# Binder design against an actinomycete cupin

The target is a Cupin 2 conserved barrel domain protein from Actinomycetes.

Target sequence: MPTTPMKSLHELGQELVTRAHEASSGRAAATLNADHRSLKQLVLALRAGSALSEHENPGQATLQLLSGTATVSTAEMTWHGSAGDYLVIPDRKHDLRAVSDAVVMLTFVKDANRPEPPAAADLRSDT

Starting minibinder: MSYWERFTEEFFDILDSNPSKWLEQIFESELEDLRRESRGNPELQRVYRRARRRFRRYKRRRAQ

Co-folded model of the target and the binder:
Amino acid sequence: MPTTPMKSLHELGQELVTRAHEASSGRAAATLNADHRSLKQLVLALRAGSALSEHENPGQATLQLLSGTATVSTAEMTWHGSAGDYLVIPDRKHDLRAVSDAVVMLTFVKDANRPEPPAAADLRSDT
Amino acid sequence: MSYWERFTEEFFDILDSNPSKWLEQIFESELEDLRRESRGNPELQRVYRRARRRFRRYKRRRAQ
């Protein structure tokens, strides 16, 4: 299948919601990065009621709500979001919970000072 | 390259750069989907076992 430079996040989101409904976890994801670039992106669908929990700071990261409604919570606060909303992911324990079926895009920036994983050639000793 | 081969390679690129429990939970979910889809498909079973092995190594490094 030929690769195009433009991708429909709407169509991808619809596909991922279908997969989330089929998955026991209520979640499905797709990556958007292909070339070990510093910008890393992931599209995630959550079936209504599904959740993710985090106990660690994920680094420099943002969440964009592409469709549906969801909450992001810490011990102190809850933020309610709908399609079009944007959040810098908090640097403390937080939960993401889908209120409706929801699709989000997660964006991360690779730490510029962290060594890259070894090149694929160094790891191709697979006999 | 199959969809799952591409997905797992790209996801590990993210995991290696930005370790987090959110990403682990997401990948665990995807790995289970891959396991289910691989039933009766030897090529996809190889992709699943390779991804599972790599994920176990990743988690061991996180635990140290």
């Amino acid at each position: 299948m030929p690769t195009t430079p433009m991708k429909s996040l709407h169509e991808l989101g619809q596909e991922l919601v279908t997969r989330a409904h089929e998955a026991s976890s209520g979640r499905a994801a797709a990556t958007l990065n292909a070339d070990h670039r510093s910008l890393k992106q992931l599209v995630l669908a959550l079936r209504a009621g599904s959740a993710l929990s985090e106990h660690e700071n994920p680094g420099q990261a943002t969440l964009q709500l592409l469709s549906g409604t969801a909450t992001v919570s810490t011990a102190e606060m809850t933020w309610h979001g709908s399609a079009g909303d944007y959040l810098v992911i908090p640097d403390r324990k937080h939960d993401l919970r889908a209120v409706s079926d929801a699709v989000v895009m997660l964006t991360f920036v690779k730490d510029a000072n962290r060594p890259e994983p070894p090149a694929a050639a160094d790891l191709r000793s697979d006999t | 390259m199959s969809y799952w081969e591409r997905f797992t390679e790209e996801f590990f690129d993210i995991l290696d750069s930005n370790p987090s429990k959110w990403l682990e939970q997401i990948f665990e979910s995807e790995l289970e989907d891959l396991r289910r889809e691989s039933r009766g498909n030897p090529e996809l079973q190889r992709v699943y076992r390779r991804a599972r092995r790599r994920f176990r190594r990743y988690k061991r490094r996180r635990a140290q």

All structures and binding outcomes here are computational predictions, and none has been measured.

## Round 1

How does mutating the starting binder with I14L+R62Q change its predicted binding?

It erodes it. Binder I14 rests against target N33, K40 and F108, and binder R62 forms a salt bridge with target E56. Leucine branches differently and glutamine has no charge, so either could matter, but the variant cannot be placed reliably enough to tell. The starting design remains the current lead.

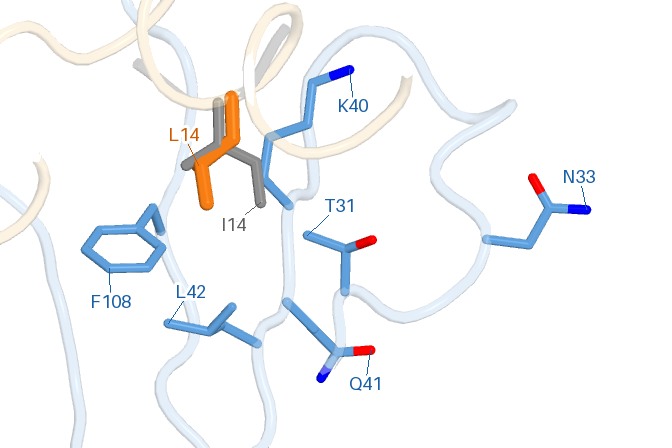
Binder mutation I14L near target N33, K40 and F108, with the old side chain gray, the new one orange and target residues blue. Throughout, dashed lines are the polar contacts of just the one model drawn; only those that persist from model to model count as bonds in the text.

## Round 2

Does the Q25Y+I26V variant hold onto the target as well as the current lead?

No, it is predicted to hold on less well. Binder Q25 hydrogen-bonds to the backbone of target S53, while I26 sits against target L42, L44 and L52. Tyrosine may not reproduce that bond, and valine may underfill the hydrophobic patch, though no dependable model shows either. The lead stays.

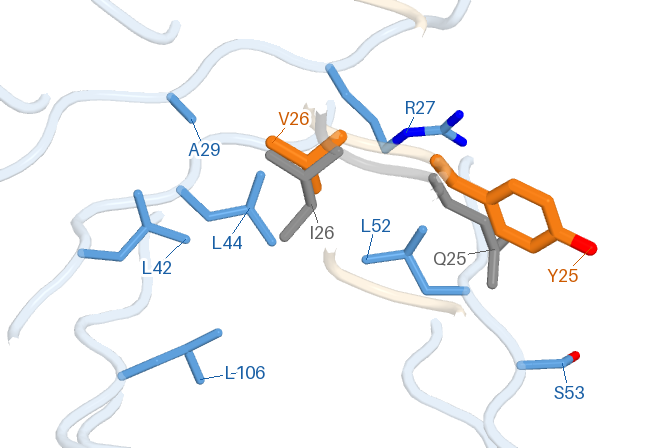
Q25Y and I26V near target L42, L44, L52 and S53.

## Round 3

Is F7L+D13G expected to increase affinity?

No, a decrease is expected. Binder F7 covers target A30 and T31, and D13 hydrogen-bonds to target H36 and pairs with K40. Glycine offers neither interaction and tends to loosen a helix, while leucine is smaller than the ring it replaces. The variant's placement is uncertain, and neither mutation is kept.

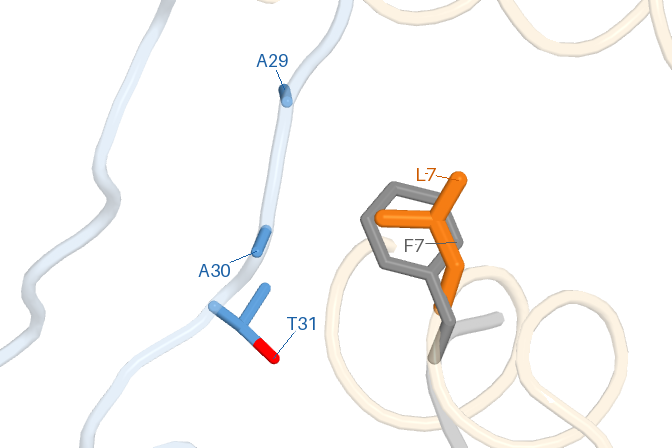
F7L beside target A29, A30 and T31.

## Round 4

Is F7L+R36L better, worse or the same as the current lead for binding?

Worse, by prediction, so it is dropped. Binder R36 only grazes target E22, A23 and S24. A second setback involving F7L suggests that its ring matters against target A30 and T31, but the mutation is never tested alone, and this complex is also too uncertain to interpret.

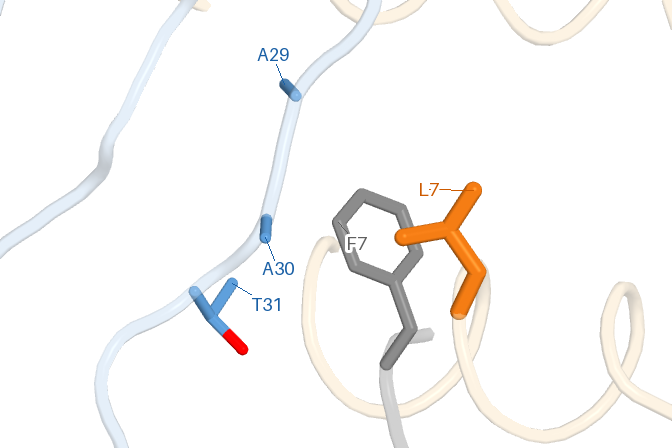
F7L with target A29, A30 and T31.

## Round 5

What does F11V+W22Y do to modelled binding?

It weakens it, and the lead is unchanged. Binder F11 lies against target T31 and L42, which valine hardly reaches. Binder W22 fills a pocket lined by target L52, E54, L63, H94, L96 and L106, and its backbone hydrogen-bonds to E54. Tyrosine retains only L52 and H94, perhaps because its hydroxyl suits the largely hydrophobic pocket poorly. Binder E30 also loses touch with target A28.

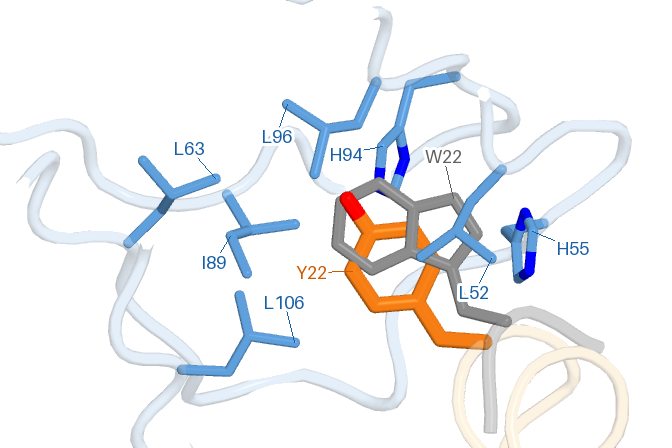
W22Y among target L52, L63, H94, L96 and L106.

## Round 6

With E10T+I26Y, is the binder's hold as good as before?

No, the predicted hold is far weaker, and the pair is discarded. Binder E10 hydrogen-bonds to target T31, which the shorter threonine may not reach. Tyrosine at 26 could crowd the target leucines that isoleucine fits against. Without a trustworthy model of the complex, both explanations are tentative.

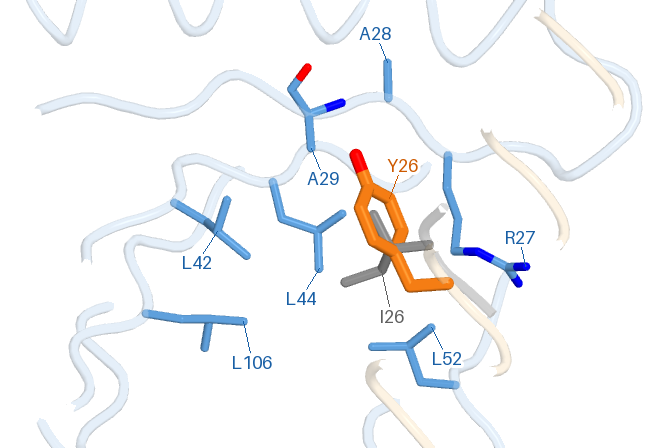
I26Y near target L42, L44 and L52.

## Round 7

Should we expect higher affinity from W22F+L23H?

No, little change is expected, so the lead stays. Binder F22 gives up target L63 and H94 but keeps L52, L96, L106 and the backbone bond to E54. H23 meets target F108 as leucine does. Binder S20 gains a hydrogen bond to target E54, while Y3 loses one to R19. The pocket seems to accept a smaller ring if it is nonpolar.

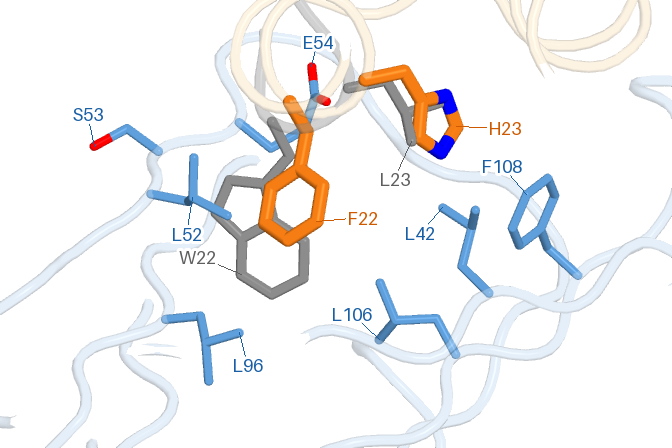
W22F and L23H near target L52, E54, L96, L106 and F108.

## Round 8

How does N18F+D33E compare with the current lead?

It is predicted to bind better and becomes the new lead. Binder position 18, in a loop, contacts target F108 before and after, but an aromatic ring plausibly makes a better partner than a polar amide. D33 skims target R19, A23 and R27, and E33 skims only A23. Binder K21 also gains contact with target E54. The credit cannot be divided between the mutations.

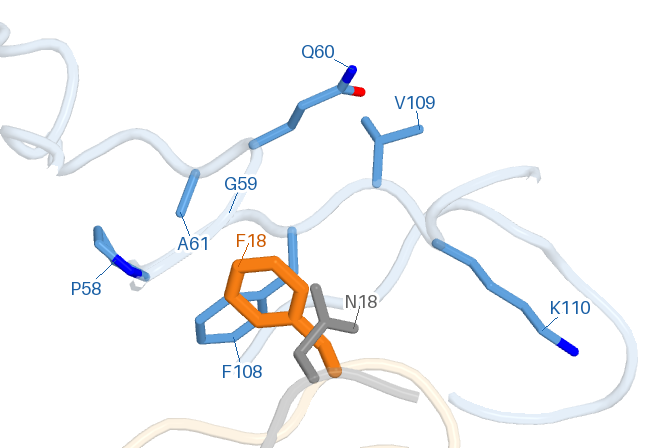
N18F near target P58, F108, V109 and K110.

## Round 9

How does S29W+E33S change predicted binding?

It erodes it, and the lead stands. Binder S29 hydrogen-bonds to target R27, whereas tryptophan spreads over S25, R27 and L52. Meanwhile binder K21 leaves target E54, W22 leaves L63, and Q25 loses its bond to S53, suggesting that the bulk displaces the helix. Position 33 only brushes target A23 either way.

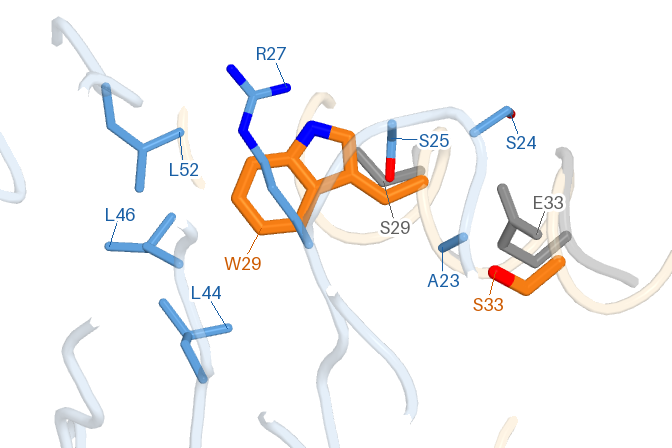
S29W and E33S near target A23, S25, R27 and L52.

## Round 10

Does K21S+R36K hold onto the target as well as the current lead?

Yes, and even better in the prediction, so both mutations carry forward. Binder S21 gives up lysine's contact with target H55, but keeps the backbone hydrogen bond to E54 and adds another to the same residue. A small hydroxyl appears well suited to this close approach. K36 lightly meets target S24, where arginine has no lasting contact, and may also contribute.

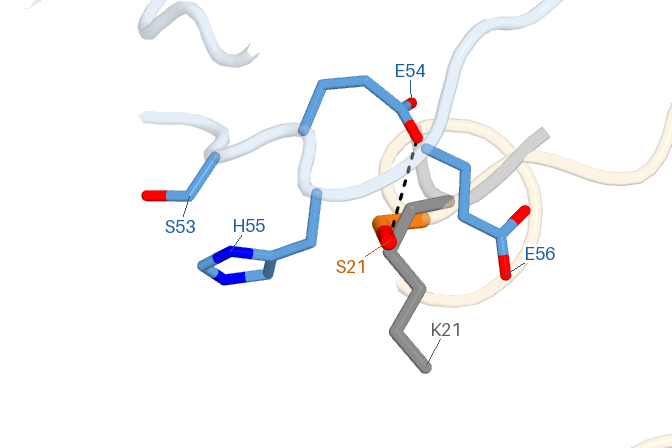
K21S beside target E54 and H55.

## Round 11

Is L15M+E24D expected to increase affinity?

Yes, an increase is expected, and this variant takes the lead. Neither binder position maintains contact with the target before or after, so the contacts do not explain the gain.

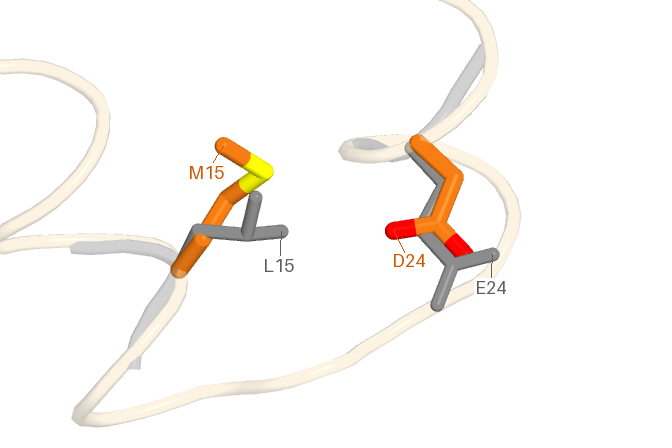
L15M and E24D, with no target residue close enough to be drawn.

## Round 12

Is S20T+Q25L better, worse or the same as the current lead?

Its computed binding is worse, so it is set aside. Binder S20 grazes target E54, while T20 leans on P58. L25 preserves glutamine's contact with target L52, but its nonpolar side chain cannot hydrogen-bond to the S53 backbone. That lost bond is a plausible cost.

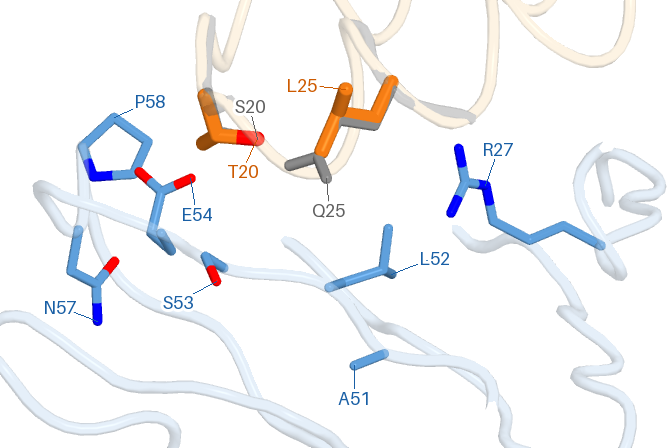
S20T and Q25L near target L52, S53, E54 and P58.

## Round 13

What does Q25R+S29F do to modelled binding?

It weakens it greatly, and the lead is retained. Binder R25 loses both target L52 and the bond to S53, which it now scarcely reaches. F29 lies against target S25 and R27 without serine's hydrogen bonds. A new bond from binder K36 to target S24 does not compensate. As in round 9, a large ring at 29 may be too bulky.

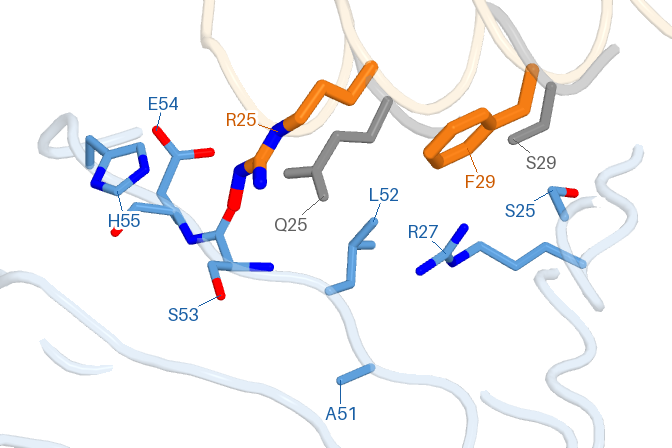
Q25R and S29F near target S25, R27, L52 and S53.

## Round 14

Does F18L+S20E preserve the binder's hold?

No, it is predicted to hold on far less well and is dropped. In the current lead, binder F18 nestles against target K40, F108, V109 and K110. Leucine keeps only F108 of these and, like E20, touches P58. Binder W22 gains target D95 but loses S53 and E54, including its backbone bond. Changing the loop seems to disturb the neighboring anchor.

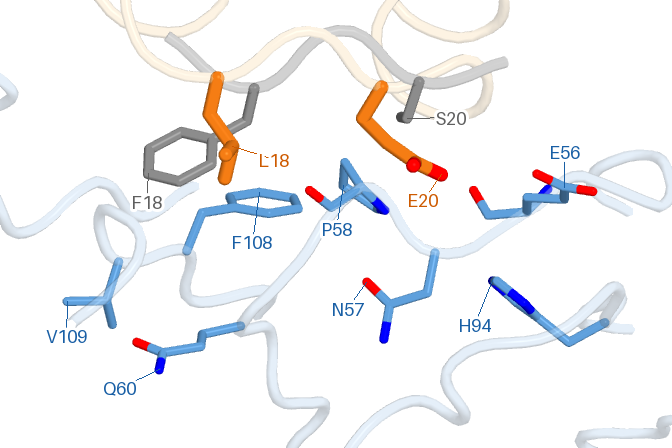
F18L and S20E near target P58, F108 and V109.

## Round 15

Should we expect higher affinity from F7S+P19M?

No, lower affinity is expected, so the lead stays. Binder S7 no longer holds phenylalanine's contact with target T31. M19 makes only glancing contacts around target P58 and lacks proline's rigidity. Although binder E30 gains contact with target A29, F11 leaves L42 and I14 leaves F108, suggesting that the first helix sits less snugly.

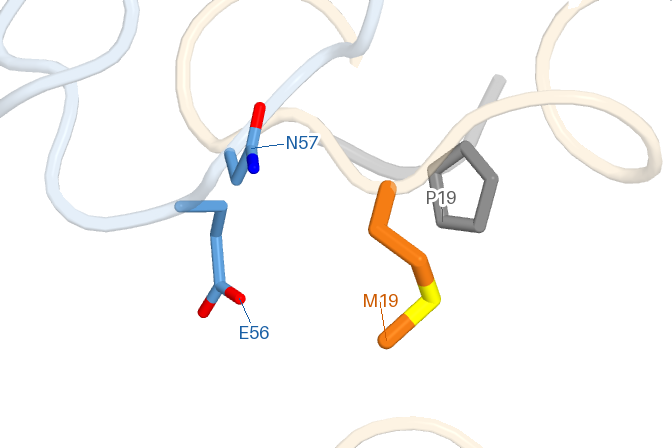
P19M near target E56 and N57.

## Round 16

How does D16E+S29G compare with the current lead?

It is predicted to bind better and becomes the lead. Binder position 16 has no persistent target contact either way. G29 surrenders serine's hydrogen bonds to target S25 and R27, but the backbone of binder Q25 now bonds to R27, and K36 bonds to S24. Removing the side chain may let the helix settle closer, consistent with the setbacks from large rings here, though D16E could contribute.

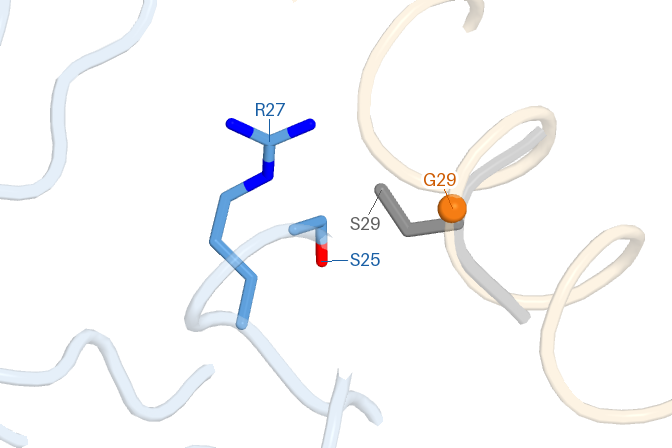
S29G beside target S25 and R27.

## Round 17

How does L23Q+E30D change predicted binding?

It erodes it severely, and neither mutation is kept. Binder E30 forms a salt bridge with target R19 and a hydrogen bond to the A29 backbone. Aspartate has the same charge but makes neither, probably because it is shorter. Q23 still meets target F108, with a more polar side chain than leucine, and binder F7 gains contact with target A30.

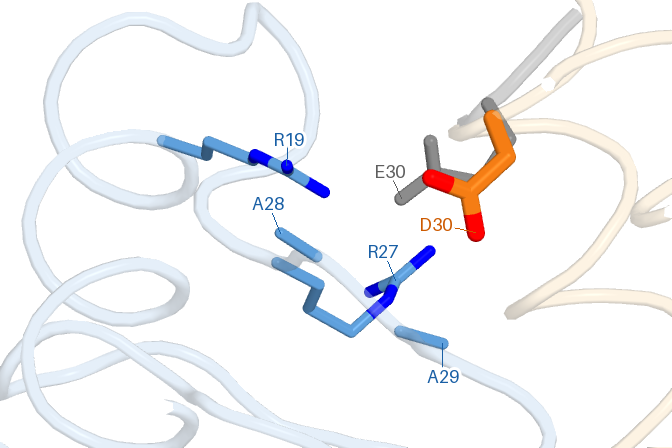
E30D near target R19, A28 and A29.

## Round 18

Does E30D+E33D hold on as well as the current lead?

No, the predicted hold is far weaker, and the lead stands. Binder D30 again misses both bonds. D33 keeps contact with target A23 but loses E33's bond to the S24 backbone, and binder K36 also lets go of S24. Reach appears to matter as well as charge.

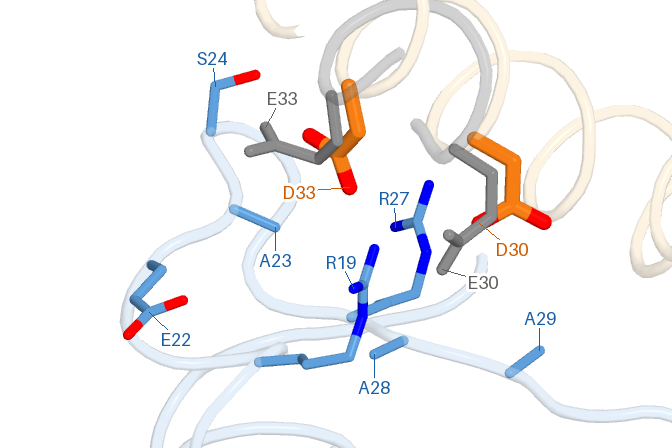
E30D and E33D near target R19, A23, S24 and A29.

## Round 19

Is E30Y+E33L expected to increase affinity?

No, a large decrease is expected, and the pair is discarded. Neither new binder residue stays in contact with the target, so the bonds to target R19, A29 and S24 disappear, including that from binder K36. Bulk and hydrophobicity seem poor substitutes for carboxylates at this polar site.

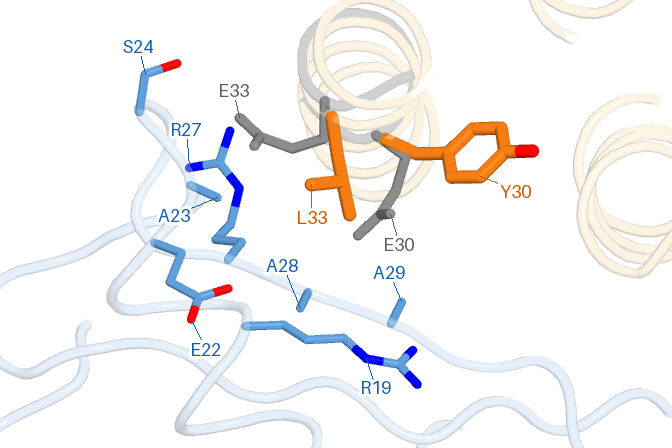
E30Y and E33L near target R19, A23, S24 and A29.

## What the target wants from a binder

The best design is the lead from round 16, carrying L15M+D16E+N18F+K21S+E24D+S29G+D33E+R36K. It is predicted to bind far better than the start, with a confidently modelled interface.

Final sequence: MSYWERFTEEFFDIMESFPSSWLDQIFEGELEELRKESRGNPELQRVYRRARRRFRRYKRRRAQ

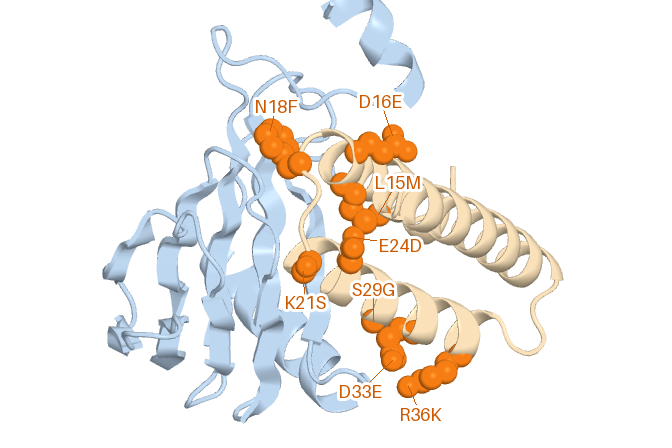
The final complex, with the target pale blue, the binder pale orange and side chains that differ from the start as orange spheres.

Because mutations come in pairs, preferences at single positions are inferences. The predictions favor a hydrophobic center. Binder W22 fills the pocket around target L52, L63, H94, L96 and L106, where phenylalanine also appears tolerable. I26 covers target L44 and L52, and F18, I14 and L23 gather around target F108. Rings at binder 7 and 11 lie against target T31, with F11 also reaching L42.

Around this center, the predictions favor polar side chains of the right length. Binder E30 reaches target R19 and the A29 backbone, E33 and K36 bond to S24, Q25 to the S53 backbone, and serines at 20 and 21 engage E54. Binder Y3, E10, D13 and R62 pair with target R19, T31, K40 and E56, respectively. Position 29 fares best with glycine.

The predictions argue against large rings at binder 29, tyrosine at 22 or 26, smaller side chains at 7, 11 or 18, and replacing Q25. Above all, they favor keeping E30, since every variant that replaces it is computed to bind far worse.